Scientist: The target is a ricin B lectin domain-containing protein from Pseudomonadota.

Target sequence: MSTQQKIIQWQLNTSFAIGVPDQISGSPLVLSKISGGRNAIWDVDLAKNVILLTASGNTLAIDFANGQAGNQVPLVLSPYNGTPTPTQQWSFLIKGGYITSLANTSLVIDVKSRVATDGQPIWGYTFNGSPAQQWKAYDPFAALALIENEAAEPA

Starting minibinder: SDDDDDDFLRRFNALANDQGDIIAVIARDPAIALYYLKFLLRQEGGLTPEQVARTRRLMRRLERRQ

Predicted starting complex, target first:
């Protein structure tokens, strides 16, 4: 297993992450408050370049709607059987700080209209380097070890 | 009610952007840490039973030190 659990945090407003309202195929990716109840923990597989919903048991991947990469195309969950389609493949490395489609490397994950609203649509969009396209992935459980150490070390 | 969530999220965002390391922010501020641990427990199906138990245990420990 080369997957790592991540919260994928929006850099324009770090109180939001990539999440989904439902754990089903076709569910749209939306901006999700870290105070809400939407699933926002992903298994990132760097060997296969897929981003899988942990709560689905890694059976649902981030994809373009209808499996067709394009500018302004909504992102959704789609079934993943262990072999990705091209539109299910993403790279965090081609453009550092961006999540780039391997189906079309001019496209990145972007927040529609740059609006920091709970439930705002997330889509594929032509790369422009704006903060609306910038993401940082972090291990949601790394903080637990640090909290444990800080609580054990009085000032 | 929880209208405080939006105010807390603004504070969280400001501290995280200021320090550039969200993990460090969460770890050092007990109020932020408690809020974050509650967020983790809301991730339906996203935590294993072991992760749930660890998160709850840590929440109780932080609450006792308040």
């Amino acid at each position: 297993m080369s997957t790592q659990q991540k919260i994928i945090q929006w850099q324009l407003n770090t109180s939001f992450a990539i999440g989904v309202p439902d754990q089903i195929s076709g569910s749209p990716l939306v901006l999700s408050k870290i105070s809400g109840g939407r699933n926002a923990i992903w298994d990132v597989d760097l060997a296969k370049n897929v981003i899988l919903l942990t709560a689905s048991g890694n059976t649902l991947a981030i994809d373009f709607a209808n499996g067709q990469a394009g500018n302004q195309v909504p992102l959704v969950l789609s079934p993943y059987n262990g072999t990705p389609t091209p539109t299910q493949q993403w790279s965090f490395l081609i453009k550092g700080g961006y999540i780039t489609s391997l189906a079309n490397t001019s496209l990145v994950i972007d927040v529609k209209s740059r609006v920091a609203t709970d439930g705002q649509p997330i889509w594929g969009y032509t790369f422009n380097g704006s903060p609306a396209q910038q993401w940082k992935a972090y291990d949601p459980f790394a903080a637990l070890a640090l909290i444990e150490n800080e609580a054990a070390e009085p000032a | 009610s929880d209208d405080d969530d939006d105010d807390f999220l603004r504070r969280f965002n400001a501290l995280a952007n200021d320090q550039g390391d969200i993990i460090a922010v969460i770890a050092r501020d007990p109020a932020i840490a408690l809020y974050y641990l509650k967020f983790l427990l809301r991730q339906e199906g996203g935590l294993t039973p072991e992760q749930v138990a660890r998160t709850r245990r840590l929440m109780r420990r932080l609450e006792r030190r308040q």

All structures and effects here come from computation, with none measured by experiment.

In the first round, should I expect D5E, I23V and G46A to boost binding? Binder D5, in helix 1, touches target S35. I23, in helix 2, meets target Y138, A142, A143 and L146, while loop residue G46 only grazes the target.

Colleague: Yes, a boost is predicted, and this becomes the baseline. E5 adds a hydrogen bond to target S35 and a salt bridge to K33. V23 gives up target L146, and A46 settles against I41, T54 and A55. Longer reach and an added methyl may help, but the replacements cannot be credited separately.

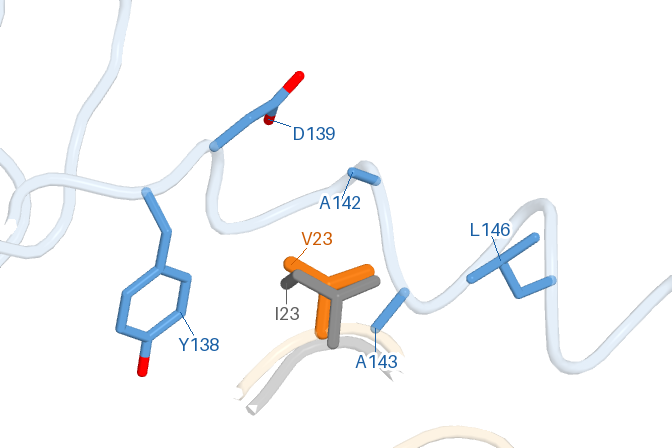
Binder I23V with target Y138, A142, A143 and L146, showing the old side chain gray, the new one orange and target residues blue. Here and below, any dashes link polar atoms that lie close in one sampled model; the text follows the consensus of the predictions, so the two can differ.

Scientist: I'm thinking about L9I in helix 1. The leucine lies against target S15, K33 and S35, and its backbone bonds to S15. Worth it?

Colleague: Probably not; binding is predicted to fall. I9 only brushes target K33 and S35, and binder N13 loses its hydrogen bonds to target T14. Branching nearer the backbone may fit poorly.

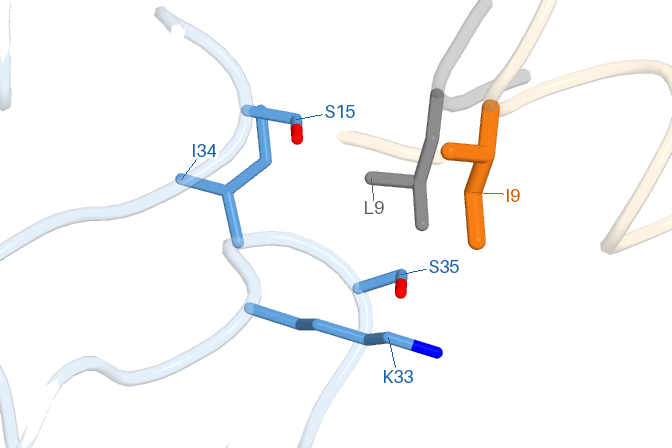
Binder L9I with target S15, K33, I34 and S35.

Scientist: Predict how L9Y, I22F and R61F together shift affinity. Besides that leucine, they replace I22 in helix 2, touching target Q9 and Y138, and R61 in helix 4, touching target A151.

Colleague: Downward; affinity likely drops. Y9 trades target K33 and S35 for F16, F22 adds I7 and I34, and F61 keeps A151. The rings may disturb helix 1, which loses several contacts, but no single culprit is isolated.

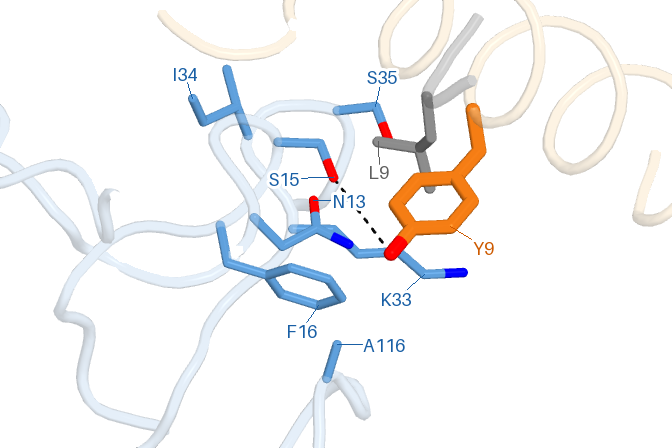
Binder L9Y with target S15, F16, K33, I34 and S35.

Scientist: Does R42K sacrifice binding strength? This helix 3 arginine hydrogen-bonds to the backbone of target S35 and rests on G37.

Colleague: No, predicted strength improves, so K42 joins the baseline. It keeps both interactions, and helix 2 gains contacts with target K136 and Y138. Lysine's smaller tip may suit this loop, though the local contacts don't explain the gain.

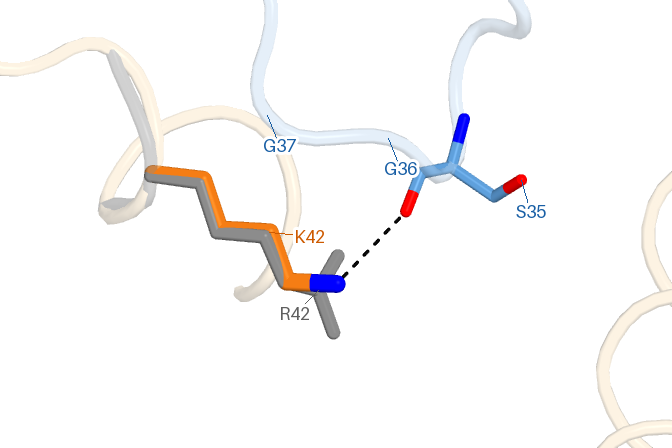
Binder R42K with target S35, G36 and G37.

Scientist: Where does Q43N land relative to the baseline? Just after helix 3, the glutamine bonds to the backbones of target R38 and A40 and touches N39 and I41.

Colleague: Far below it in the predictions. N43 keeps target A40 and I41 but loses R38 and N39. One carbon shorter, it probably cannot bridge both backbone sites.

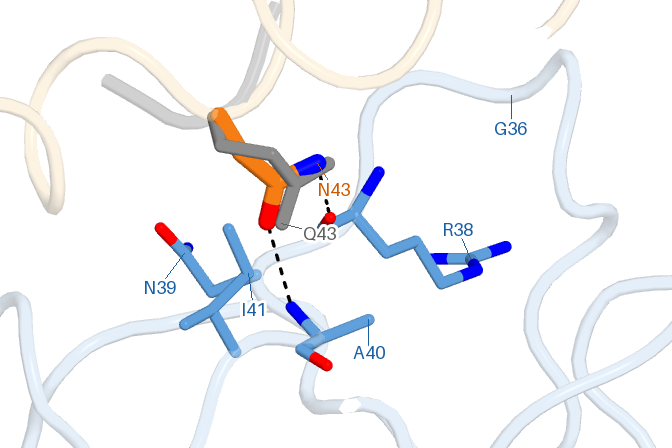
Binder Q43N with target R38, N39, A40 and I41.

Scientist: Should I expect I22P to boost binding? That helix 2 isoleucine now meets target Q9, K136 and Y138.

Colleague: No, expect about the same, so the baseline stays. P22 retains target Q9 and Y138 and drops K136. Proline may be tolerated because this is the start of the helix.

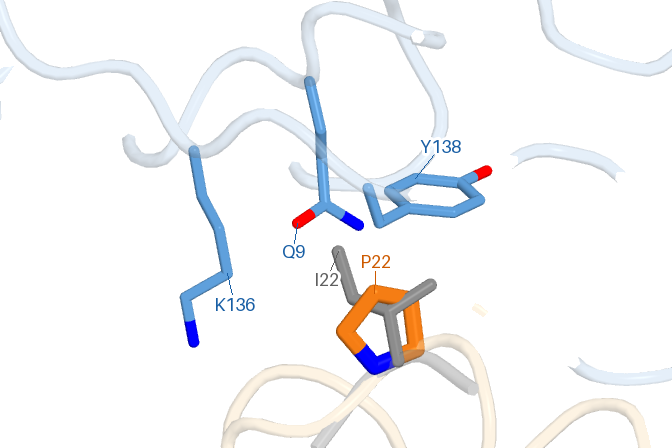
Binder I22P with target Q9, K136 and Y138.

Scientist: Are N13T, Y35T and R54Y worth a round? N13, in helix 1, hydrogen-bonds to target T14's backbone and side chain. Y35, in helix 3, touches target S35. R54, in helix 4, lies on target L144 and forms a salt bridge with E148.

Colleague: Probably not; a steep fall in binding is predicted. T13 has no lasting contact, T35 still meets target S35, and Y54 swaps the salt bridge for a hydrogen bond. Lost polar pairings may be responsible, though their shares are unknown.

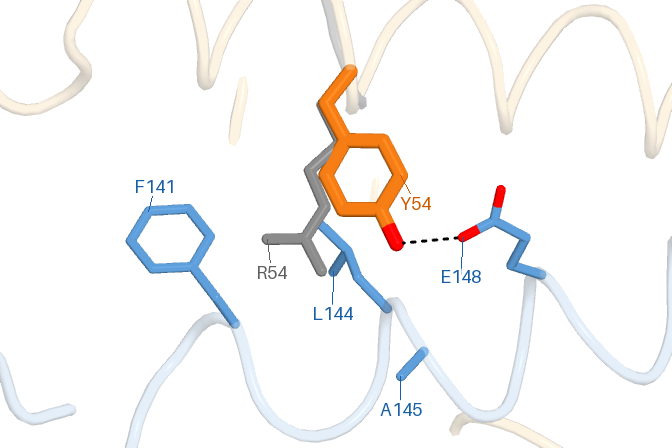
Binder R54Y with target F141, L144, A145 and E148.

Scientist: Which way do F8A, Y35H and G45A shift affinity? F8, in helix 1, covers target I34 and S35. Y35 also touches target S35, and loop residue G45 skims target T54 and A55.

Colleague: Downward; affinity likely drops sharply. Neither A8 nor H35 holds a steady contact, and A45 only grazes target A55. Uncovering the target's I34 and S35 is a plausible cause, without singling out one replacement.

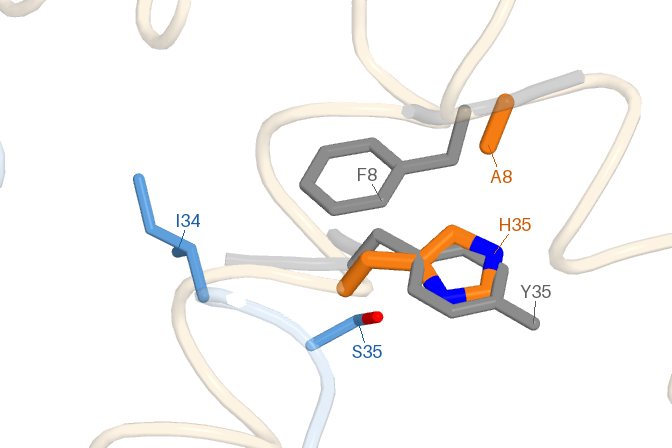
Binder F8A and Y35H with target I34 and S35.

Scientist: Does K42A sacrifice strength? The lysine bonds to target S35's backbone and lies on G37.

Colleague: Yes, predicted strength falls. A42 loses the bond and hardly reaches target G36 and G37. The site seems to need a long hydrogen-bond donor, which both lysine and arginine supply.

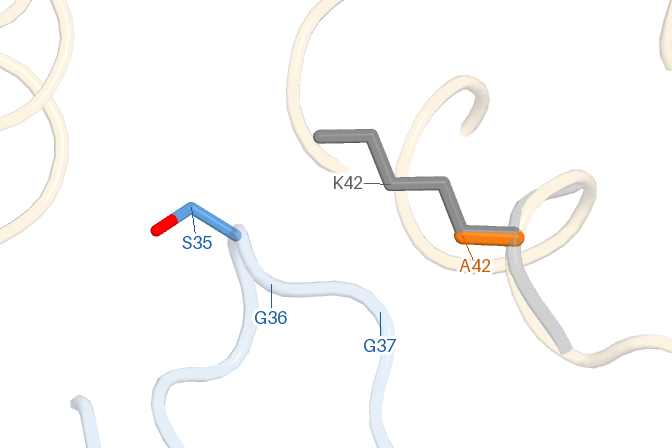
Binder K42A with target S35, G36 and G37.

Scientist: Where does Q43Y land? It replaces the glutamine bridging the backbones of target R38 and A40.

Colleague: Far below the baseline in the predictions. The binder cannot be placed reliably, so its contacts are unknown. A rigid ring probably cannot reproduce the amide's bonds. Together with asparagine's result, this suggests both length and chemistry matter.

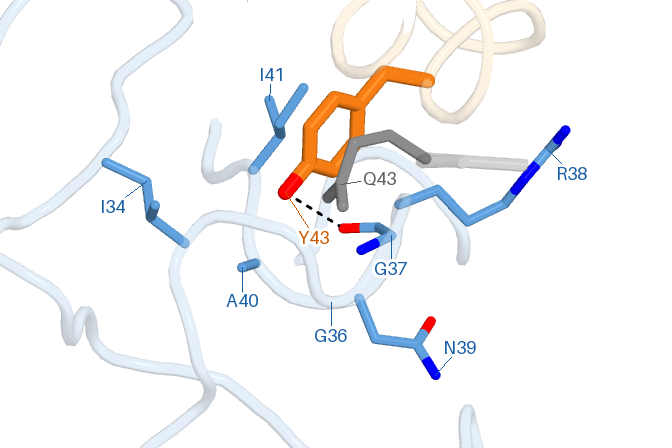
Binder Q43Y with target R38, N39, A40 and I41.

Scientist: Should I expect Q51F to boost binding? This helix 4 glutamine rests on target F141.

Colleague: No, expect a large decline. F51 touches target F141 and L144, while binder L37 loses L144. The ring may displace existing packing, though the contacts don't account for so big a drop.

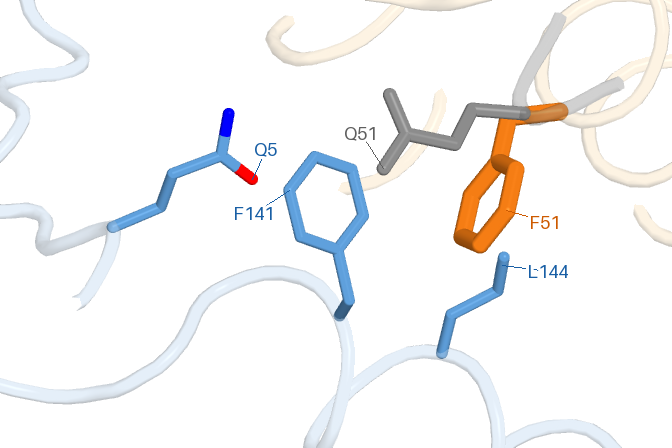
Binder Q51F with target Q5, F141 and L144.

Scientist: I'm thinking about N13E, at the asparagine that bonds to target T14's backbone and side chain. Worth it?

Colleague: Probably not; binding is predicted to fall steeply. E13 only skims target N13 and T14. Glutamate is longer and lacks the amide's donor group. Threonine also missed these bonds, so asparagine's geometry seems important.

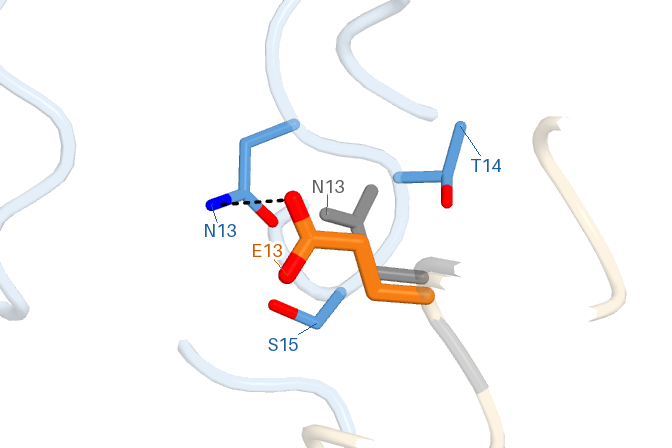
Binder N13E with target N13, T14 and S15.

Scientist: Predict the direction for L40Y. This helix 3 leucine sits against target F141.

Colleague: Downward, with a large predicted loss of affinity. Y40 meets target I41, P140 and L144 instead. Binder L47 also loses target F141, and binder L37 loses L144. Tyrosine probably crowds a hydrophobic cluster that leucine fits.

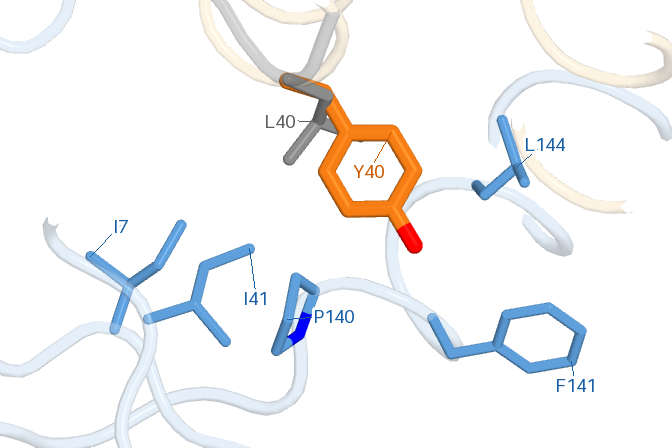
Binder L40Y with target I41, P140, F141 and L144.

Scientist: Do F8N, G20R and Y35L sacrifice strength? F8 covers target I34 and S35, Y35 touches S35, and loop residue G20 bonds through its backbone to target K136.

Colleague: Yes, predicted strength declines. N8 has no stable contact, L35 shifts to target I34, and R20 keeps the backbone bond. Losing the aromatic cover may again matter, though neither ring was replaced alone.

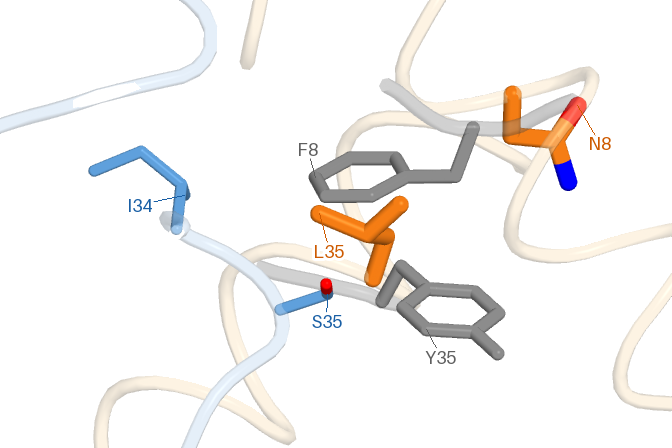
Binder F8N and Y35L with target I34 and S35.

Scientist: Where does A16T land? The alanine, in helix 1, touches target T14.

Colleague: Above the baseline in the predictions, so it is carried forward. T16 hydrogen-bonds to target T14, and its backbone bonds to K136. A small hydroxyl-bearing side chain seems to turn a simple touch into a polar pairing.

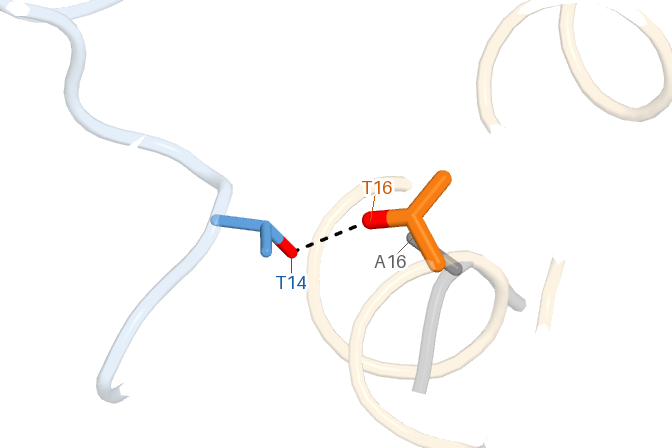
Binder A16T with target T14.

Scientist: Should I expect L9F to boost binding? The leucine still meets target S15, K33 and S35.

Colleague: No, expect a large decline. F9 keeps those and adds target I34, but binder F8 loses I34 and S35, and T16 loses its bond to target K136. The ring may push its neighbors aside. Given the isoleucine and tyrosine variants, leucine's shape appears to fit best.

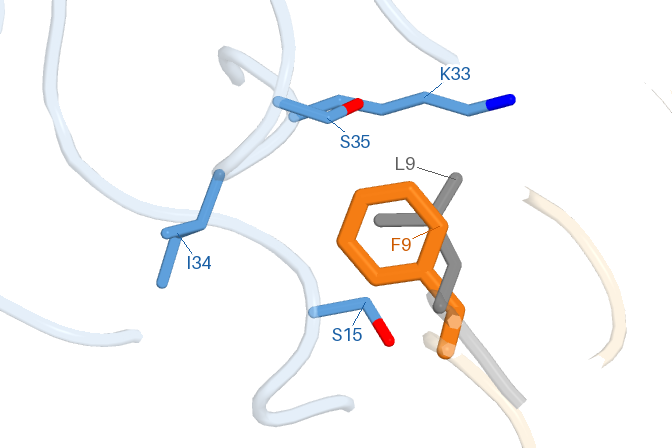
Binder L9F with target S15, K33, I34 and S35.

Scientist: Is F39T worth it? This helix 3 phenylalanine lies across target I34 and S35.

Colleague: Probably not; binding is predicted to fall sharply. T39 touches the same residues but presumably buries much less surface. Binder Y36 also loses target I7, and binder E44 loses its backbone bond to target Q23.

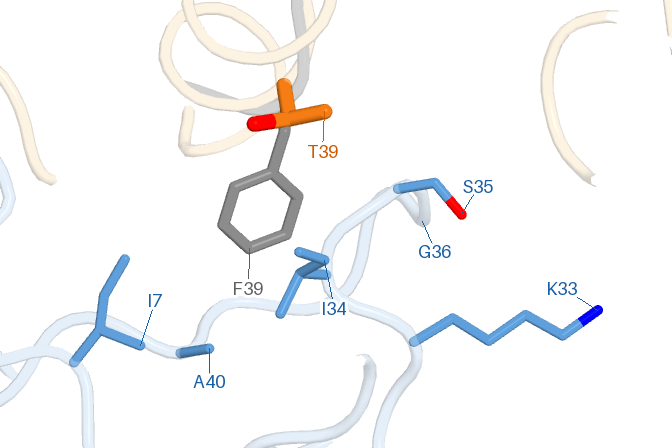
Binder F39T with target I7, I34, S35 and A40.

Scientist: Which design comes out best, and what does this target want?

Colleague: The best carries D5E, A16T, I23V, R42K and G46A. It is predicted to bind far better than the start, with a confidently modelled interface.

Final sequence: SDDDEDDFLRRFNALTNDQGDIVAVIARDPAIALYYLKFLLKQEGALTPEQVARTRRLMRRLERRQ

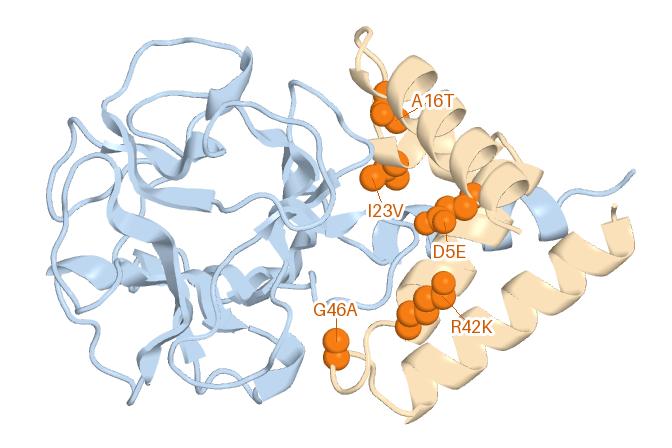
The final complex, with the target pale blue, the binder pale orange and side chains that differ from the start as orange spheres.

Colleague: The predictions favor polar side chains of the right reach along the target's loops. Binder N13 and T16 pair with target T14, K42 with the backbone of S35, and Q43 with the backbones of R38 and A40.

They also favor well-fitted hydrophobic cover: binder L9 by target S15 and K33, the F39 ring over target I34 and S35, and L40 against target F141. Binder F8 and Y35 near target S35, and R54 opposite target E148, look worth keeping, though they were only replaced in groups. The same caution applies to E5, V23 and A46.

Binder position 22 tolerates proline. The predictions argue against aromatic rings at binder positions 9, 40, 43 and 51, glutamate at 13, and shortened side chains at 39, 42 and 43. Touching more target residues is not enough if established contacts are displaced.